A protein surface that mixes aromatic rings with carboxylates poses an awkward chemical problem. The rings favor being covered, while the charges are costly to remove from water unless they find a polar partner. The site considered here, on a DUF4298 domain-containing protein from Pasteurellaceae, is such a surface: largely helical, with tryptophans and a tyrosine among glutamates and aspartates.

Target sequence: MQQKIQQAQDNYGRLLELQKKLAESLKDWQEAAKLAKELETFYQQPEWIELHDNSEKYTFDTKGNYSVLSEDAIWNALWEQKELAGEVADIAINILRNK

The starting design, an 80-residue minibinder: MSVKEIRARAEEEMERIVAIIVRAMAEAGEPLDIDEIRRRMAPIVEEVGETEPDVAAVMSEPGFATQVALKARRKYRESQ

The two are predicted to dock like this:
Amino acid sequence: MQQKIQQAQDNYGRLLELQKKLAESLKDWQEAAKLAKELETFYQQPEWIELHDNSEKYTFDTKGNYSVLSEDAIWNALWEQKELAGEVADIAINILRNK
Amino acid sequence: MSVKEIRARAEEEMERIVAIIVRAMAEAGEPLDIDEIRRRMAPIVEEVGETEPDVAAVMSEPGFATQVALKARRKYRESQ
Repeated sequence: MQQKIQQAQDNYGRLLELQKKLAESLKDWQEAAKLAKELETFYQQPEWIELHDNSEKYTFDTKGNYSVLSEDAIWNALWEQKELAGEVADIAINILRNK
Repeated sequence: MSVKEIRARAEEEMERIVAIIVRAMAEAGEPLDIDEIRRRMAPIVEEVGETEPDVAAVMSEPGFATQVALKARRKYRESQ
């Protein structure tokens, strides 16, 4: 009786906390989508292979990340973004469809 | 098809194309340029598109050809 009410109250509080975090993350999703598009444009330019081949001529701070002139860094990041988006879309559709 | 399934299929096709391109480089005695690689890829992309349009769309992106070229050049140089 009272234990079921307490469980509902606790679940409600946890849901509100998660909803706040999810809402804030939407801004991050939009920014990530913009960054991915910019990186895609950079990576797909015809001159990119020459940048890769001559990467030692350029000095820049990778800030602990793989170089964007490395073979796979951008390619893998763009795929990771797509894979995450697919998982989020699946979850969102299930929420809307099943309820 | 899920995004993960499309990626896996595109990477399988990439491995196949890379092997074809490495053989063509060996026959030519030099690396092929990106335009020649794209020309050789075109019929394969078309064939995949008959049954797997989502995979063919990925294979048509300029970045896919870039990955093919880099991988094929590396394998060709290692075989010299």

All structures and changes in binding described here are computed predictions, not measurements.

The binder meets the target mainly through helices 1 and 4. Each step makes one or more substitutions in the working design, meaning the best binder so far, and only a variant that ranks better replaces it.

The first step is p.Gly63Thr in helix 4, where the glycine only grazes target Tyr43, Gln44 and Trp75. The variant ranks about the same, so glycine stays. Threonine rests against target Tyr43, but nearby contacts shift, and binder Phe64 leaves target Trp75. The gains and losses may cancel.

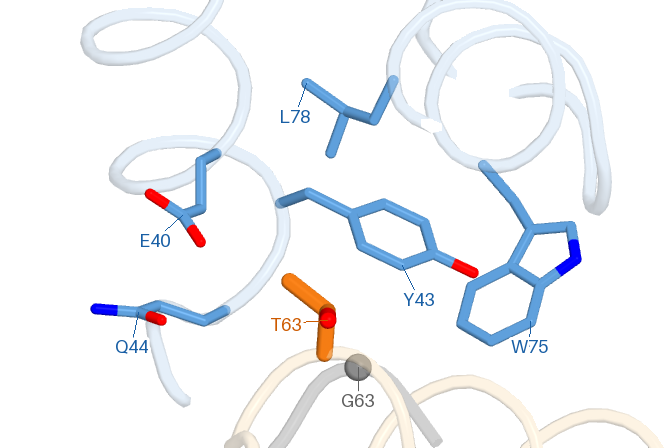
Close-up of p.Gly63Thr near target Tyr43, Gln44 and Trp75, with the old residue gray, the new one orange and the target's residues blue. Throughout, dashed lines are the polar contacts of just the one model drawn; the text counts only contacts that most of the models share.

Next, p.Glu61Met, p.Thr66Arg and p.Arg74Lys come together. The loop residue Glu61 forms a salt bridge with target Lys82, close to the like-charged target Glu40. In helix 4, Thr66 touches target Tyr43, Trp48 and Ile49, and Arg74 pairs with target Glu71. The combination ranks worse. No reliable pose emerges; the lost Glu61 salt bridge or a long, charged side chain on a hydrophobic patch could contribute.

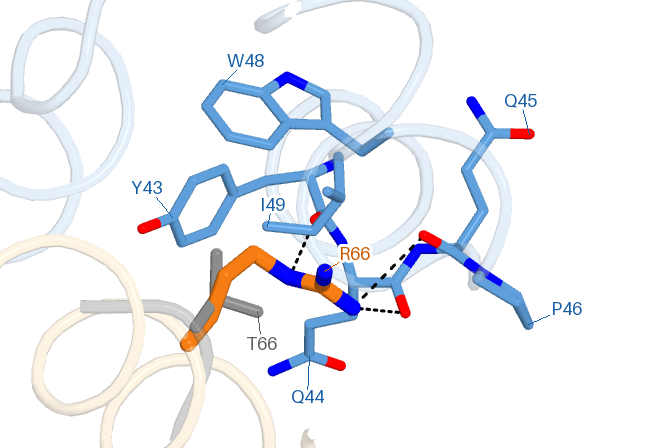
The p.Thr66Arg substitution beside target Tyr43, Trp48 and Ile49.

With p.Arg73Leu, the step changes a helix 4 arginine that forms a salt bridge with target Asp53. This ranks worse. The complex cannot be modelled with confidence, but leucine has no charge to offer the aspartate, which suggests that the pairing matters.

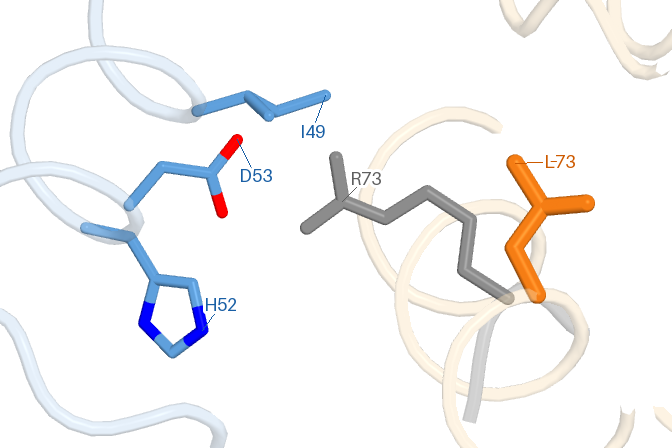
The p.Arg73Leu variant, laid onto the earlier design's pose, near target Ile49, His52 and Asp53.

In helix 1, p.Val3Phe replaces a valine nestled against target Trp79, Lys82 and Glu83. The result ranks worse. Its placement is uncertain, though the ring may be too large for the space that valine fills.

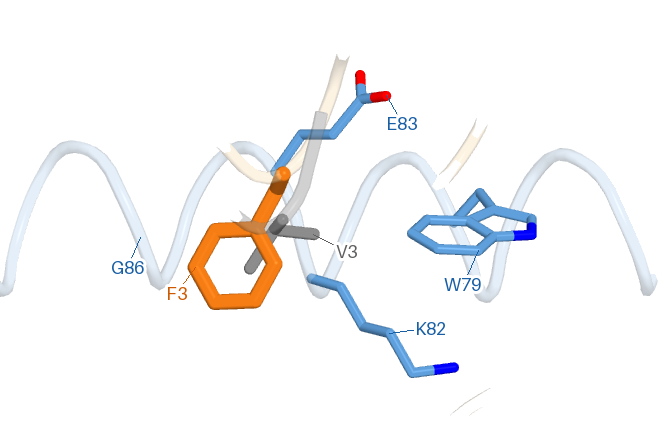
Target Trp79, Lys82 and Glu83 around p.Val3Phe.

The next step joins p.Arg7Tyr, p.Thr66Trp and p.Leu70Lys. Arg7, in helix 1, hydrogen-bonds to target Asn76, lies on target Trp79 and pairs with target Glu83. Thr66 covers target Tyr43, Trp48 and Ile49, and its helix 4 neighbor Leu70 covers target Trp48, His52 and Glu71. This variant ranks far worse and yields no dependable structure. Losing a salt bridge, adding bulk and burying a charge are all plausible causes that cannot be separated here.

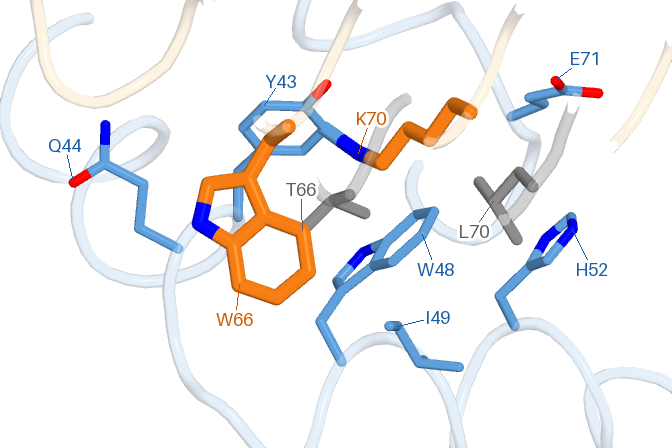
The p.Leu70Lys and p.Thr66Trp substitutions with target Tyr43, Trp48, His52 and Glu71.

Further along helix 1, p.Met14Lys changes a methionine that leans on target Trp75. It ranks better and becomes the working design. Lysine hardly reaches the tryptophan, but binder Gln67 gains a hydrogen bond and Lys71 a salt bridge to target Asp72. Binder Arg7 trades its bond to target Asn76 for packing on target Glu83, and Thr66 leaves target Tyr43. The benefit may come from this resettling, or from added positive charge facing an acidic surface.

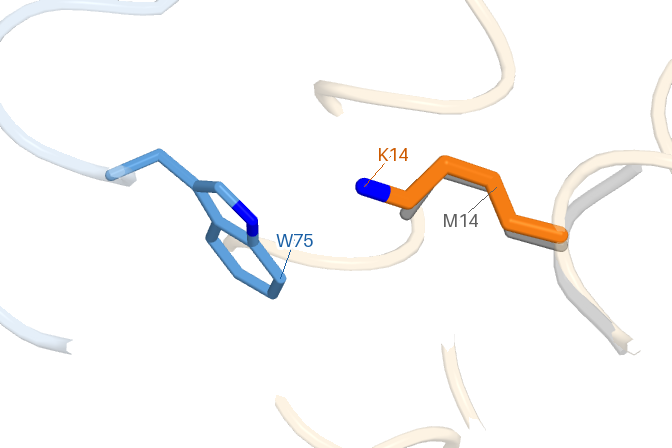
Close-up of p.Met14Lys and target Trp75.

On this background, p.Gly63Val revisits the glycine that skims target Tyr43, Gln44 and Trp75. The ranking is essentially unchanged, and glycine is kept. Valine meets target Glu40 and Tyr43 and hydrogen bonds appear elsewhere, while binder Thr66 loses target Ile49. New contacts need not mean stronger predicted binding.

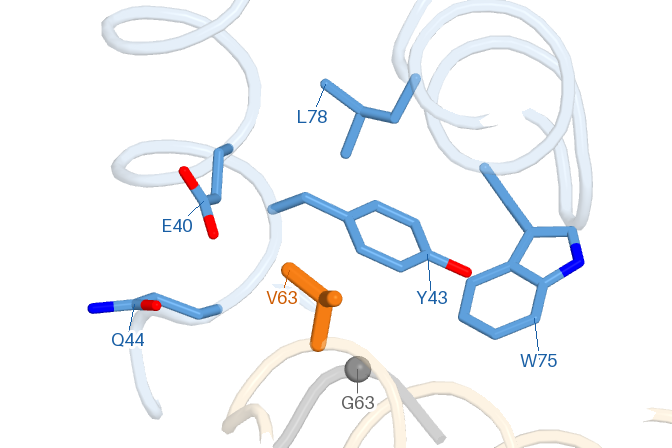
The p.Gly63Val substitution among target Glu40, Tyr43, Gln44 and Trp75.

Then come p.Glu11Val, p.Val58Ile and p.Glu61Ala. Glu11 in helix 1 just brushes target Trp75, Val58 in helix 3 sits on target Trp79, and Glu61 pairs with target Lys82. Together they rank far worse, with no trustworthy pose. Removing the Glu61 salt bridge is again a suspect, but so is crowding at the tryptophan under Val58.

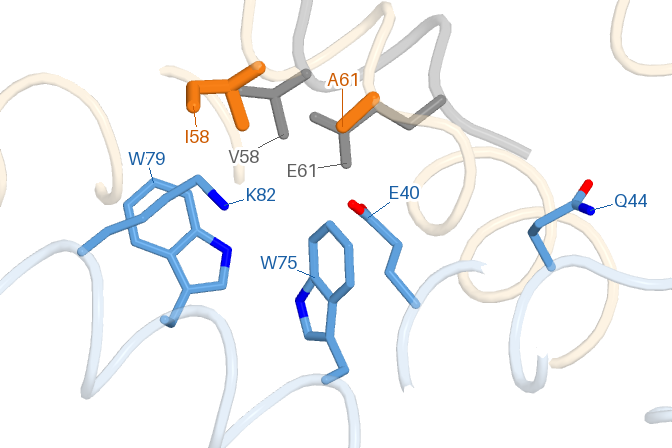
The p.Val58Ile and p.Glu61Ala substitutions near target Glu40, Trp79 and Lys82.

Another step combines p.Val3Ile, p.Arg7Val and p.Ile34Phe. Val3 and Arg7 both touch target Trp79 and Glu83, while Ile34 in helix 2 has only a glancing contact with target Ile49. The design ranks far worse. Its binding mode is unresolved; valine lacks arginine's reach and charge, although the larger residues at positions 3 and 34 may also cost something.

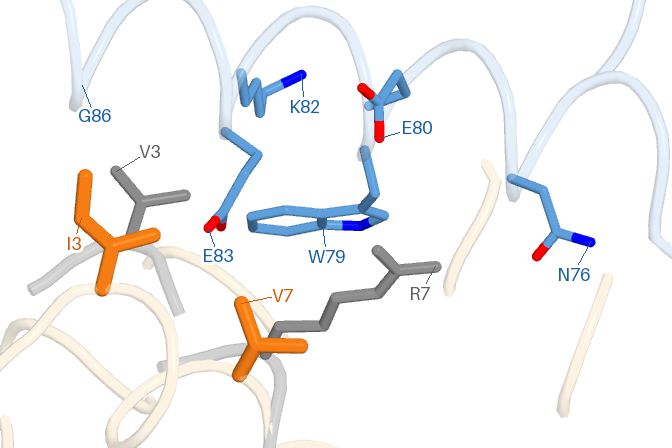
Target Asn76, Trp79, Lys82 and Glu83 beside p.Arg7Val and p.Val3Ile.

The substitutions p.Val3Arg, p.Lys14Met and p.Lys71Arg alter the valine on target Trp79, Lys82 and Glu83, the lysine near target Trp75, and the helix 4 lysine paired with target Glu71 and Asp72. This set ranks worse. Arg3 reaches out to target Gly86 and Asp90, and Met14 returns to the tryptophan. However, Arg71 fails to keep the lysine's salt bridges, and binder Lys4 loses target Glu83 and Glu87. These losses, or the reversal at position 14, probably outweigh the gains.

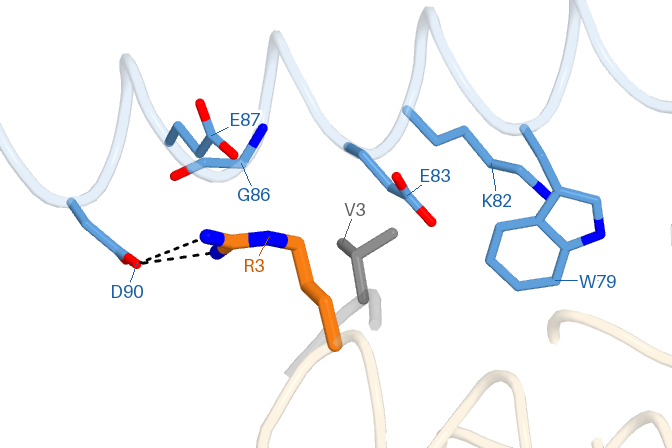
Close-up of p.Val3Arg with target Trp79, Glu83, Gly86 and Asp90.

Next are p.Lys4Arg, p.Glu11Arg and p.Gln67Met. Lys4 touches target Glu83 and pairs with target Glu87, and Glu11 lies at the edge of target Trp75. Gln67, in helix 4, rests on that ring and hydrogen-bonds to the target's Tyr43, Asp72 and Glu71 backbone. The variant ranks far worse and cannot be placed reliably. Methionine cannot reproduce glutamine's hydrogen bonds, a likely cause that this step does not isolate.

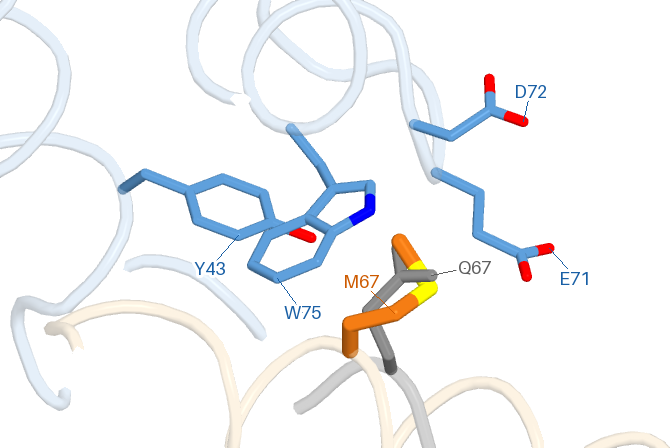
The p.Gln67Met substitution amid target Tyr43, Glu71, Asp72 and Trp75.

By itself, p.Arg7Lys exchanges the arginine that lies on target Trp79 and pairs with target Glu83. It ranks worse. There is no firm pose to inspect, but charge alone seems insufficient: arginine's flat guanidinium group can lie against a ring while hydrogen-bonding to a carboxylate, which lysine does less well.

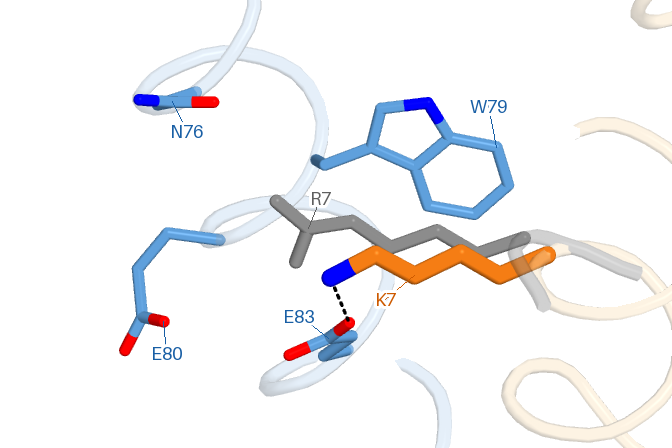
Target Asn76, Trp79, Glu80 and Glu83 around p.Arg7Lys.

In helix 4, p.Leu70Val shortens the side chain against target Trp48, His52 and Glu71. This ranks better and is carried forward. Valine keeps the same partners, while binder Arg7 regains its hydrogen bond to target Asn76, and binder Glu11 and Lys14 engage target Trp75. Although Thr66 loses target Ile49, the smaller residue may let the binder as a whole seat more closely.

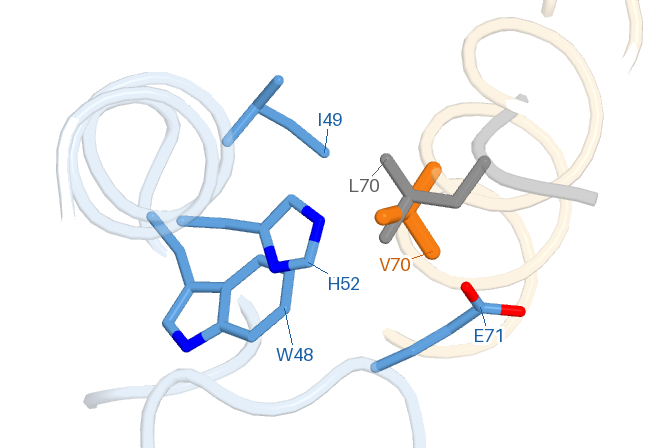
The p.Leu70Val substitution facing target Trp48, His52 and Glu71.

At the start of that helix, p.Pro62Glu replaces a proline touching target Gln44. The two designs rank about level, so proline remains. Glutamate makes the same contact, suggesting that the proline ring is not essential.

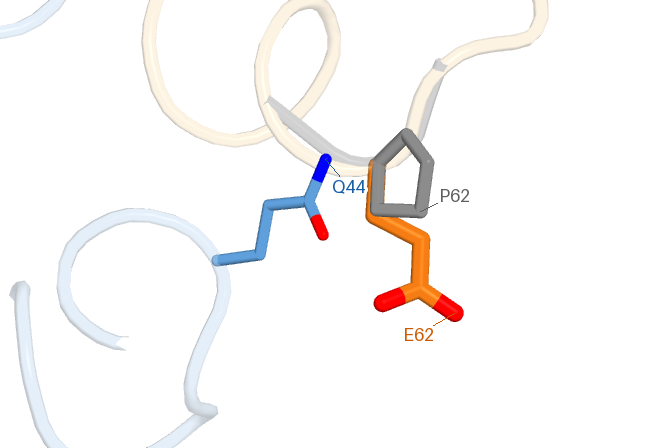
Close-up of p.Pro62Glu and target Gln44.

The following step brings together p.Glu50Arg in helix 2, p.Ser60Ala in helix 3 and p.Gly63Val. Neither Glu50 nor Ser60 has a lasting target contact, and Gly63 only grazes target Tyr43, Gln44 and Trp75. The variant ranks better, and all three enter the working design. Val63 now covers target Glu40, Tyr43 and Gln44, while Arg50 and Ala60 still make no stable contact. Since p.Gly63Val alone was neutral earlier, the contacts do not settle the cause. A more positive net charge, alanine's helix preference or cooperation with Val70 could each help.

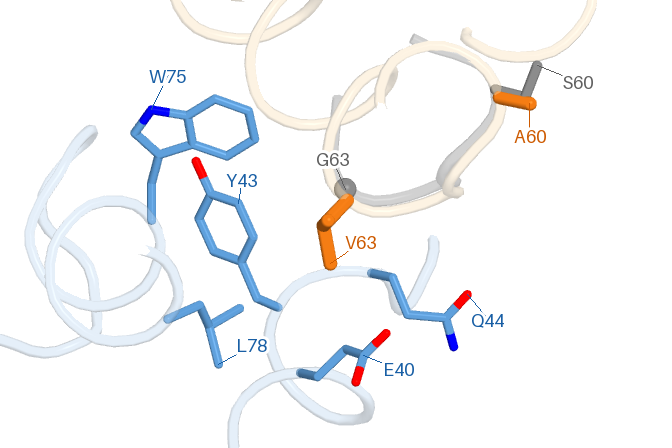
The p.Gly63Val and p.Ser60Ala substitutions with target Glu40, Tyr43 and Gln44.

With p.Val70Phe, a ring replaces the valine on target Trp48, His52 and Glu71. It ranks far worse. Phenylalanine keeps those partners and adds target Tyr43 and Ile49, while binder Arg7 loses its packing on target Glu83. Valine outranks both leucine and phenylalanine here, so extra bulk probably strains the fit even as it touches more of the target.

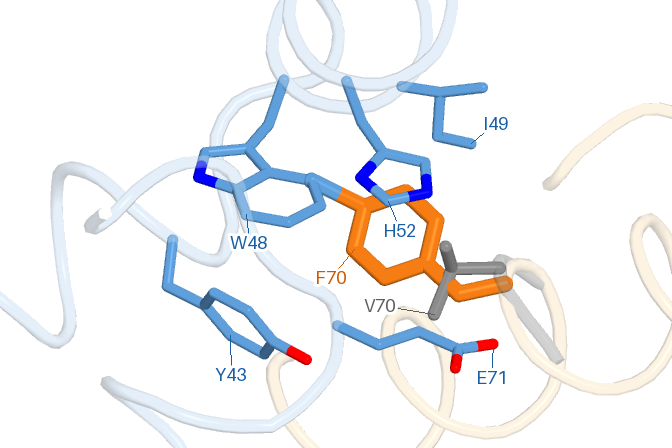
Target Tyr43, Trp48, Ile49, His52 and Glu71 around p.Val70Phe.

The substitution p.Val63Ser changes the valine lying against target Glu40, Tyr43 and Gln44. The ranking barely moves, and valine stays. Serine touches target Tyr43 and Trp75, consistent with a position that accepts various small side chains.

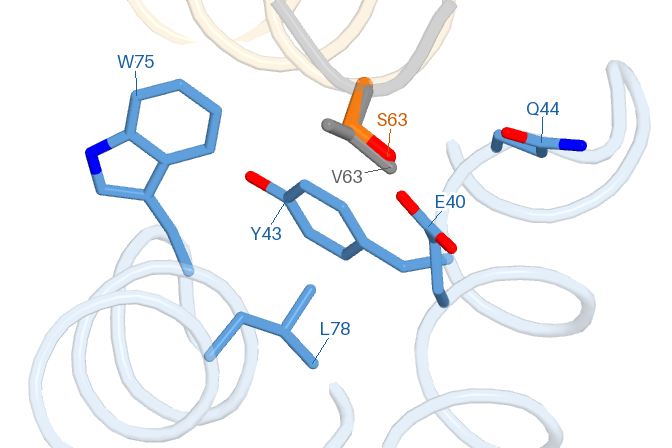
The p.Val63Ser substitution near target Glu40, Tyr43, Gln44 and Trp75.

The best design overall carries p.Met14Lys, p.Glu50Arg, p.Ser60Ala, p.Gly63Val and p.Leu70Val. It ranks far better than the start, and its interface is predicted with confidence.

Final sequence: MSVKEIRARAEEEKERIVAIIVRAMAEAGEPLDIDEIRRRMAPIVEEVGRTEPDVAAVMAEPVFATQVAVKARRKYRESQ

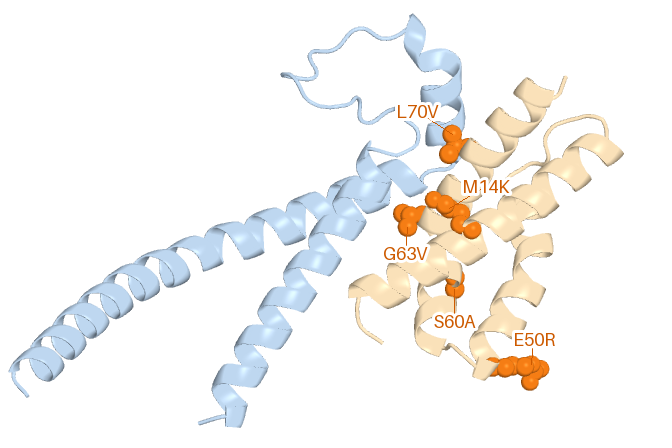
The whole final complex, with the target pale blue, the binder pale orange and the side chains that differ from the start as orange spheres.

For this target, the predictions favor compact nonpolar side chains against the aromatic patches, with basic residues reaching the surrounding carboxylates. In binder helix 1, that means valine at position 3 and arginine at 7 over target Trp79 and Glu83, with lysine preferred to methionine at 14. In helix 4, it means valine at 70 against target Trp48 and His52, and arginine at 73 for target Asp53. Positions 62 and 63 leave some freedom.

The binder's Thr66 and Val58 packing, Gln67 hydrogen bonds, and Lys4, Glu61, Lys71 and Arg74 salt bridges also look worth keeping, though they are tested only in combinations. The predictions argue against phenylalanine at 3 or 70, against removing established charge pairs, and against treating lysine and arginine as interchangeable.